# A minibinder for a PsbP C-terminal domain-containing protein

A proline flanked by two tyrosines marks a strand near the N terminus of the target, a PsbP C-terminal domain-containing protein from Candidatus Marsarchaeota group 1. A 63-residue minibinder was modelled against this strand and its surroundings. All structures and binding outcomes here were estimated by computation, and none was measured.

Target sequence, possibly one domain of the protein: MSFYPYAAYNISTVYPSDWRVELNPKSDKFEGDVVFHSPKGDKIYISWGKLEKAKERFEDLEEHTKVSIERLRKTRDVVNMNVLDKRDGSIYGHRAILSQIEISTAIPTFSLFGSKRTDKRLVLSAHFYCEQSERYVVLYSLSRESEENIEPLFREVAQNLKCH

Starting binder: MTNAEKVARLSPELKRIYYESRRLKTVEEIFELAEKHDLPSAIDPKGRIMVYFEGKWVRIRKL

The binder's first strand ran along the site. Its Ser41 made a backbone-to-backbone hydrogen bond with target Ala7, and the backbone of its Ile43 bonded to target Tyr15. Binder Phe31, Pro40 and Tyr52 supplied packing around this strand. Each trial was built on the best design so far, the incumbent, and compared with it.

## The first and second strands

In trial 1, incorporating D38E and S41D was predicted to reduce affinity. Binder Asp38 had lain against target Tyr9 and formed a salt bridge with target Lys29, while Ser41 had paired with target Ala7. Glutamate lengthens the acidic side chain, and aspartate brings charge beside the paired backbones. Either might have been disruptive, but the variant had no reliable placement to inspect.

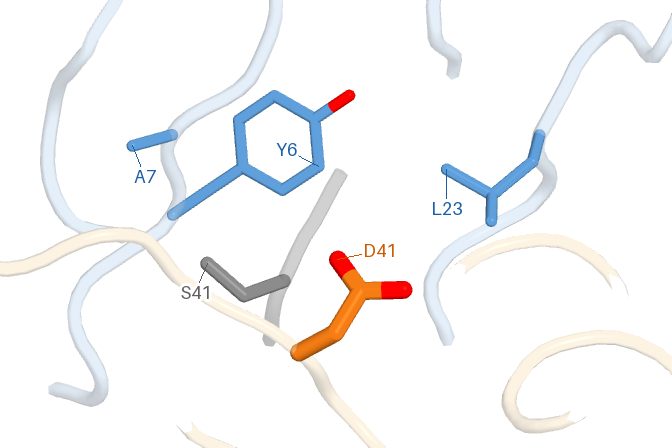
S41D near target Tyr6, Ala7 and Leu23, with the old side chain gray, the new one orange and target residues blue. Each close-up shows one of several predicted models, with close polar atoms joined by dashes; the description keeps to bonds found in a majority of the models.

Introduced together in trial 2, A42S and Y52F were a predicted setback for binding. Binder Ala42 had rested on target Val21, and Tyr52 on target Leu23 and Pro25. One change added a hydroxyl at a nonpolar contact and the other removed one. The resulting complex was too uncertain to separate their effects.

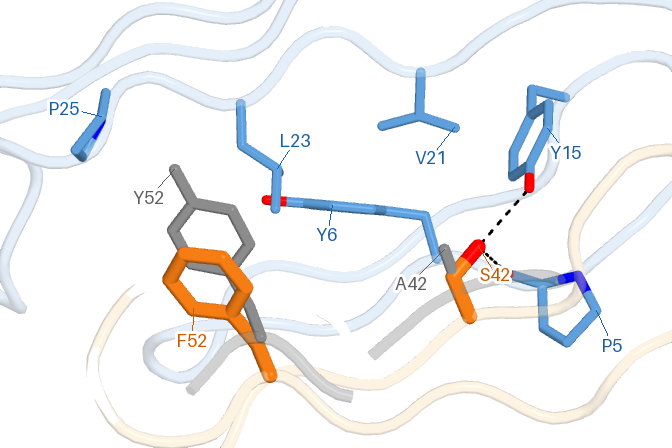
A42S and Y52F with target Tyr15, Val21, Leu23 and Pro25.

When G47A and Y52F were introduced in trial 3, the computed verdict was a large improvement. Binder Phe52 kept the contacts with target Leu23 and Pro25, nonpolar partners that need no hydroxyl. Ala47, like the glycine before it, only grazed target Tyr4. Alanine may have stiffened the second strand, but the contacts did not explain the gain. Both changes entered the incumbent.

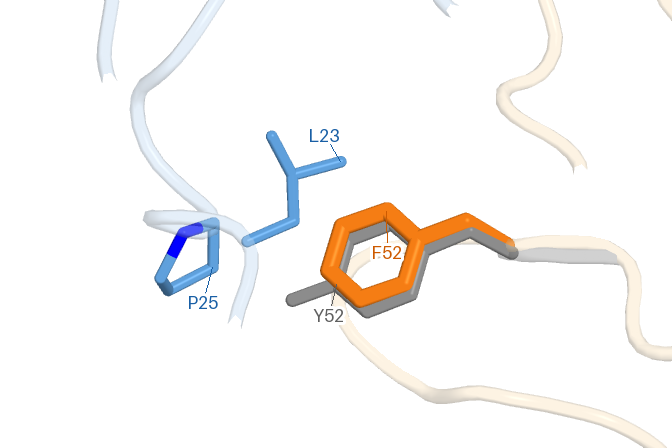
Y52F beside target Leu23 and Pro25.

## The third helix and the valine contact

Incorporating F31Y and A42S in trial 4 was predicted to reduce affinity sharply. Binder Tyr31 still covered target Pro5, Tyr6 and Ala7, and added a hydrogen bond to the Pro5 backbone. Ser42 stayed against target Val21, but binder Pro45 lost contact with target Asp18. A new hydrogen bond was thus no guarantee of a better design.

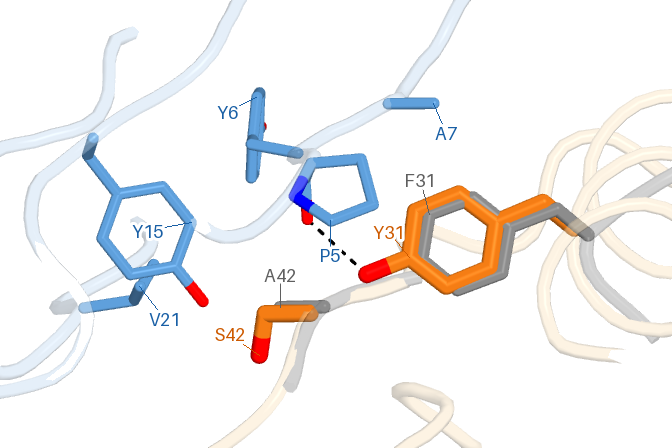
F31Y and A42S with target Pro5, Tyr6, Ala7, Tyr15 and Val21.

In trial 5, A42S with D44N was a major setback for predicted binding. Binder Asp44 had only brushed target Tyr4 and Tyr15, and asparagine removed its charge while keeping its size. No dependable binding geometry emerged. Serine again replaced the methyl group facing target Val21, which made it a recurring suspect.

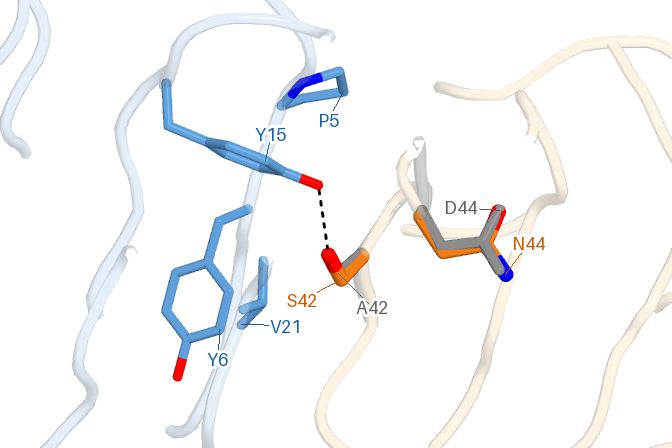
A42S and D44N near target Pro5, Tyr6, Tyr15 and Val21.

With A42S and L63V in trial 6, the computed verdict was severe impairment. The binder's terminal Leu63 had leaned on target Tyr4, which the shorter valine might reach less easily. The serine may also have been costly to bury against target Val21. Neither idea could be checked, because the binder's position was uncertain.

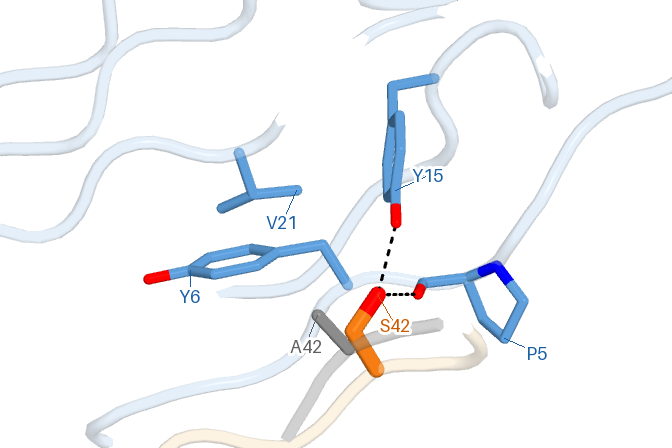
A42S near target Pro5, Tyr6, Tyr15 and Val21.

## The aromatic contacts

Incorporating F31W and F52I in trial 7 was expected to weaken binding greatly, and no credible complex was obtained. Tryptophan enlarged the binder ring that had covered target Pro5 through Ala7. Isoleucine replaced the flat ring on target Leu23 and Pro25 with a branched chain. Both are hydrophobic, so shape may have been the difficulty.

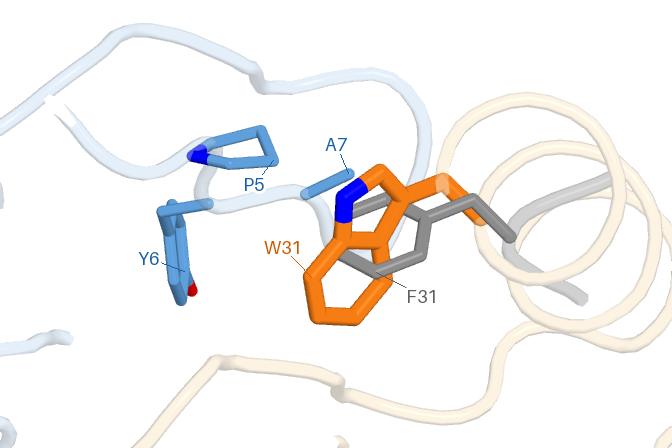
F31W beside target Pro5, Tyr6 and Ala7.

In trial 8, D44S with F52L was a large predicted setback. Serine shortened a binder residue that scarcely met the target, while leucine removed the ring facing target Leu23 and Pro25. The new contacts could not be established. Together with trial 7, this suggested a preference for an aromatic residue at 52, although neither replacement was tested alone.

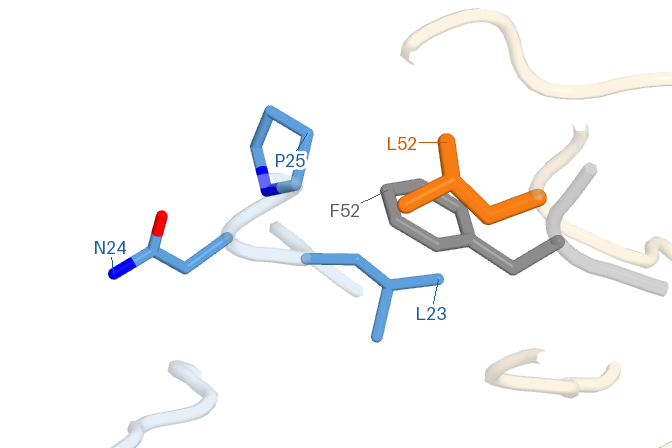
F52L beside target Leu23, Asn24 and Pro25.

When S21M and F31Y were introduced in trial 9, the computed verdict was a large improvement. Binder Tyr31 preserved the packing on target Pro5, Tyr6 and Ala7 and hydrogen-bonded to the Pro5 backbone. Position 21, in the binder's second helix, had no persistent target contact before or after, so any benefit from methionine was probably indirect. Tyr31 had made the same bond in trial 4, where the accompanying serine may have outweighed it. Both changes were carried forward.

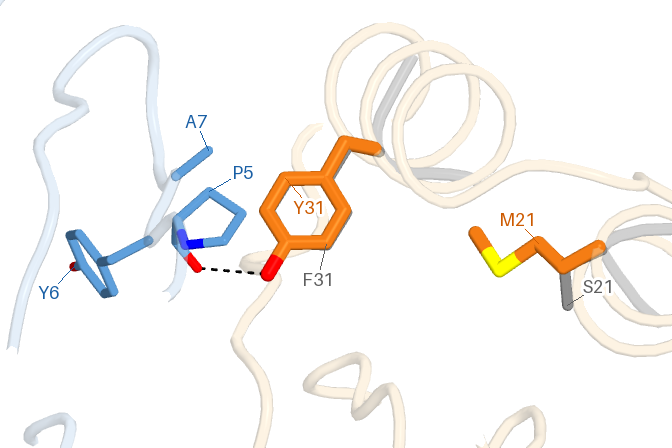
F31Y and S21M, with target Pro5, Tyr6 and Ala7.

## Along the target's N-terminal strand

Incorporating S41R and W57N in trial 10 was predicted to lower affinity steeply, and left the binding mode unresolved. Binder Ser41 had paired with target Ala7 through its backbone, which arginine could also do if its long side chain found room. Trp57, on the binder's third strand, had packed against target Val21. The small, polar asparagine offered much less nonpolar surface for that contact.

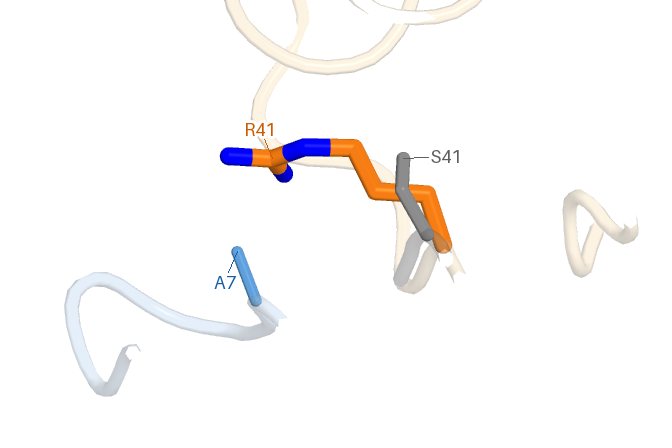
S41R beside target Ala7.

In trial 11, K15R with Y31F was a serious setback for modelled binding, with no trustworthy placement. Binder Lys15 had made no lasting target contact, and arginine conserved its charge. Phenylalanine removed the hydroxyl that could bond to the backbone of target Pro5. The result fitted a useful role for that bond, though an effect of Arg15 could not be excluded.

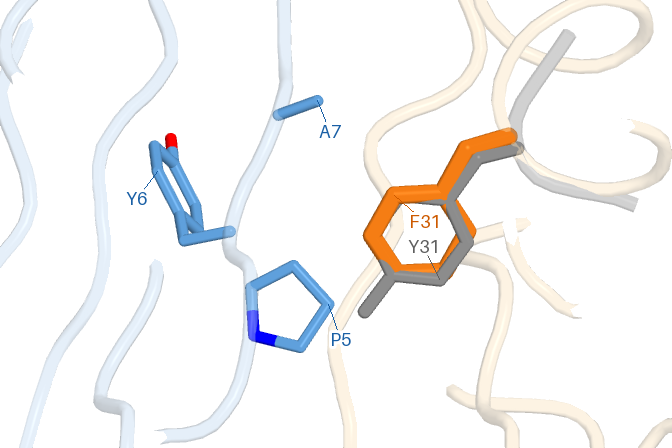
Y31F beside target Pro5, Tyr6 and Ala7.

## The first strand and the adjoining loops

With A42S and R59A in trial 12, the computed verdict was strong impairment. Binder Ser42 exchanged packing on target Val21 for a hydrogen bond to target Tyr15. Binder Trp57 gained contact with target Leu23, but Pro45 lost target Asp18, as in trial 4. Position 59 had no stable contact in either form. Every pairing with A42S had now lost, which suggested that a hydroxyl suited this spot poorly even when it found a partner.

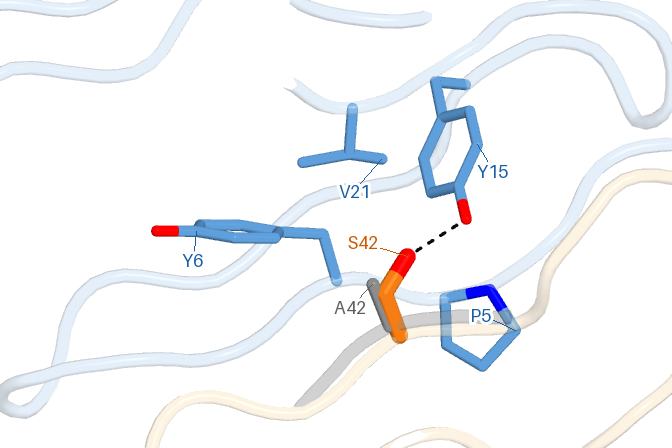
A42S with target Pro5, Tyr6, Tyr15 and Val21.

Incorporating I43V and G55A in trial 13 was predicted to reduce affinity greatly. Binder Ile43 had packed on target Tyr4 and Pro5, and valine is one carbon shorter. Gly55 had just skimmed target Pro25 from a loop, where alanine permits fewer backbone conformations. Lost packing and loop strain were both plausible, but the model was too uncertain to distinguish them.

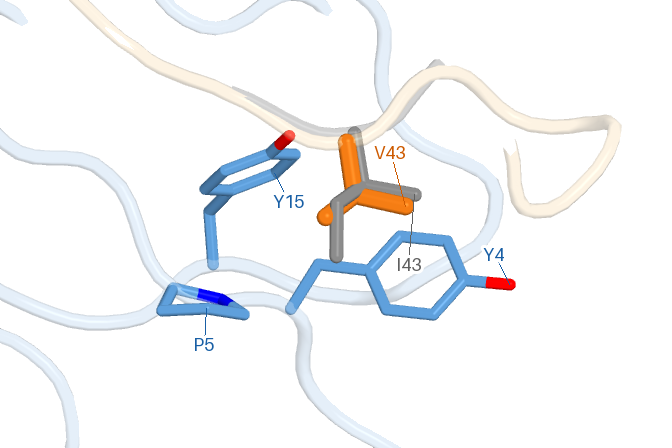
I43V beside target Tyr4, Pro5 and Tyr15.

In trial 14, E35K with A42D was a major predicted setback that gave no convincing complex. Binder Glu35, originally bonded to the backbone of target Asn10, made only slight contact with it in the incumbent. Lysine reversed its charge. Aspartate put a charge where alanine had met target Val21, probably a costly place to shed water.

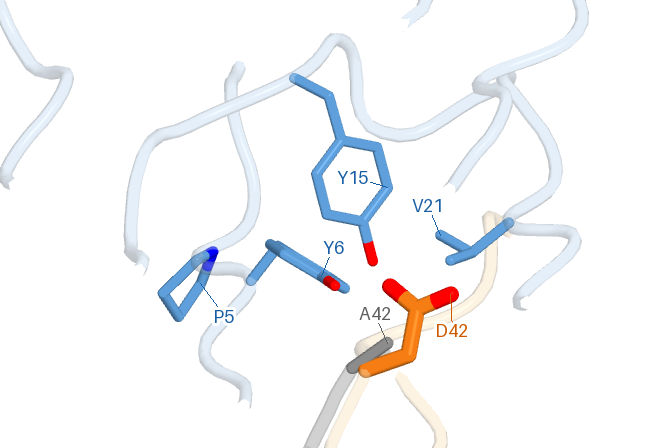
A42D laid onto the earlier design's pose, near target Pro5, Tyr6, Tyr15 and Val21.

When D38N and P45R were introduced in trial 15, the computed verdict was severe impairment. Binder Asn38 packed on target Tyr9, which Asp38 had by then only grazed. Arg45 retained proline's contact with target Asp18 but traded target Arg20 for Trp19. Binder Glu35 also gained packing on target Ala7 and Ala8 and a hydrogen bond to the Ala8 backbone. These contacts did not explain the loss, though removing proline may have loosened the loop.

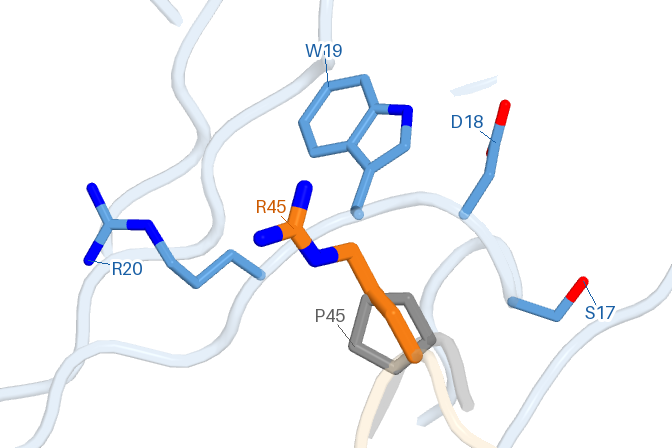
P45R beside target Ser17, Asp18, Trp19 and Arg20.

Incorporating D38N and P40V in trial 16 was expected to weaken binding substantially, and the binder could not be placed reliably. Its Pro40 had nestled against target Ala8, Tyr9 and Leu23. Valine is similarly nonpolar but lacks the ring that restrains the backbone just before the first strand. D38N appeared in both this loss and the previous one, so the removed charge was also a candidate.

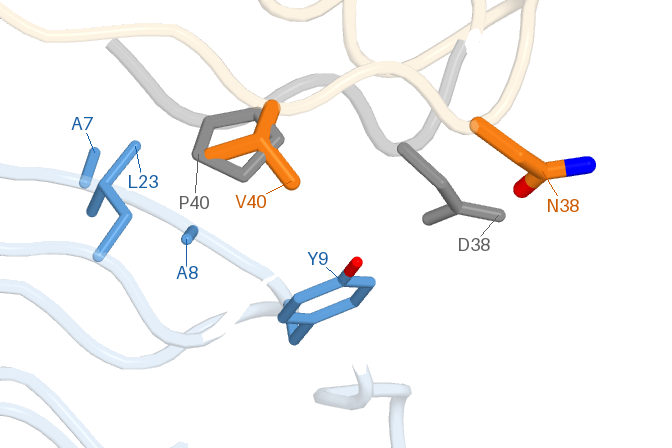
P40V and D38N with target Ala7, Ala8, Tyr9 and Leu23.

In trial 17, E35S with A42I was a large setback for predicted binding, again without a well-defined complex. Serine shortened the binder side chain near target Asn10. Isoleucine kept the residue facing target Val21 nonpolar but made it much bulkier. Taken with the serine and aspartate variants, this suggested a tight space as well as a nonpolar one.

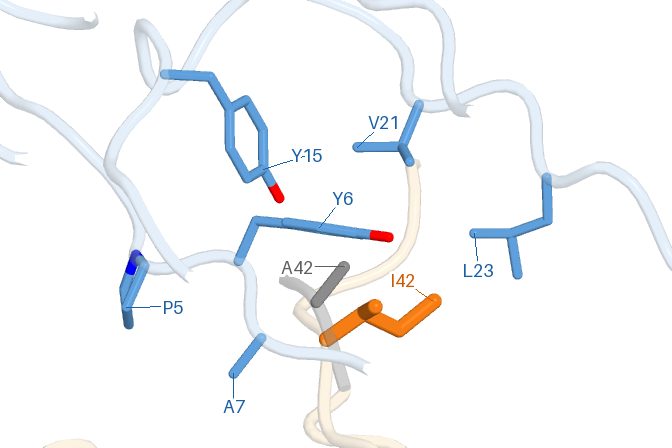
A42I among target Pro5, Tyr6, Ala7, Tyr15, Val21 and Leu23.

## What the target favors

The best design was the incumbent from trial 9, carrying S21M, F31Y, G47A and Y52F. Its interface was modelled with confidence, and its predicted binding far exceeded that of the starting binder.

Final binder: MTNAEKVARLSPELKRIYYEMRRLKTVEEIYELAEKHDLPSAIDPKARIMVFFEGKWVRIRKL

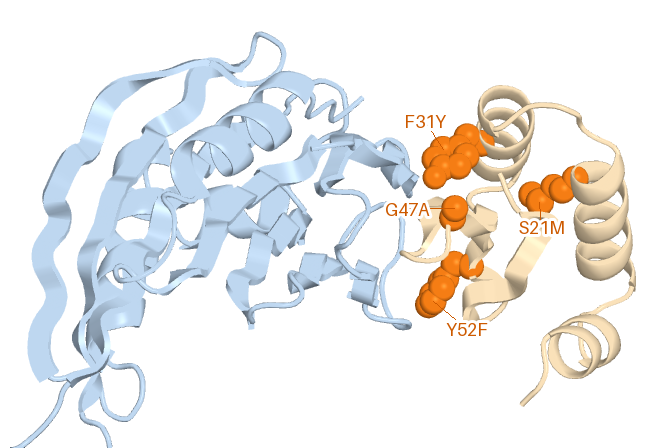
The whole final complex, with the target pale blue, the binder pale orange and side chains that differ from the start as orange spheres.

Because changes came in pairs, preferences at single positions remained inferences. The predictions favored a binder strand whose backbone bonded to target Ala7 and Tyr15, with a small serine at 41, alanine at 42 against target Val21, and isoleucine at 43 against target Tyr4 and Pro5. Binder prolines flanked this strand, with Pro40 on target Ala8, Tyr9 and Leu23, and Pro45 on target Asp18 and Arg20.

Around the strand, the predictions favored aromatic binder residues: Tyr31 to cover target Pro5 through Ala7 and bond to the Pro5 backbone, Phe52 for target Leu23 and Pro25, and Trp57 for target Val21. Binder Leu63 added nonpolar packing on target Tyr4. They disfavored designs with polarity or bulk at binder position 42, charge at 41, an aliphatic residue at 52, or replacement of either flanking proline.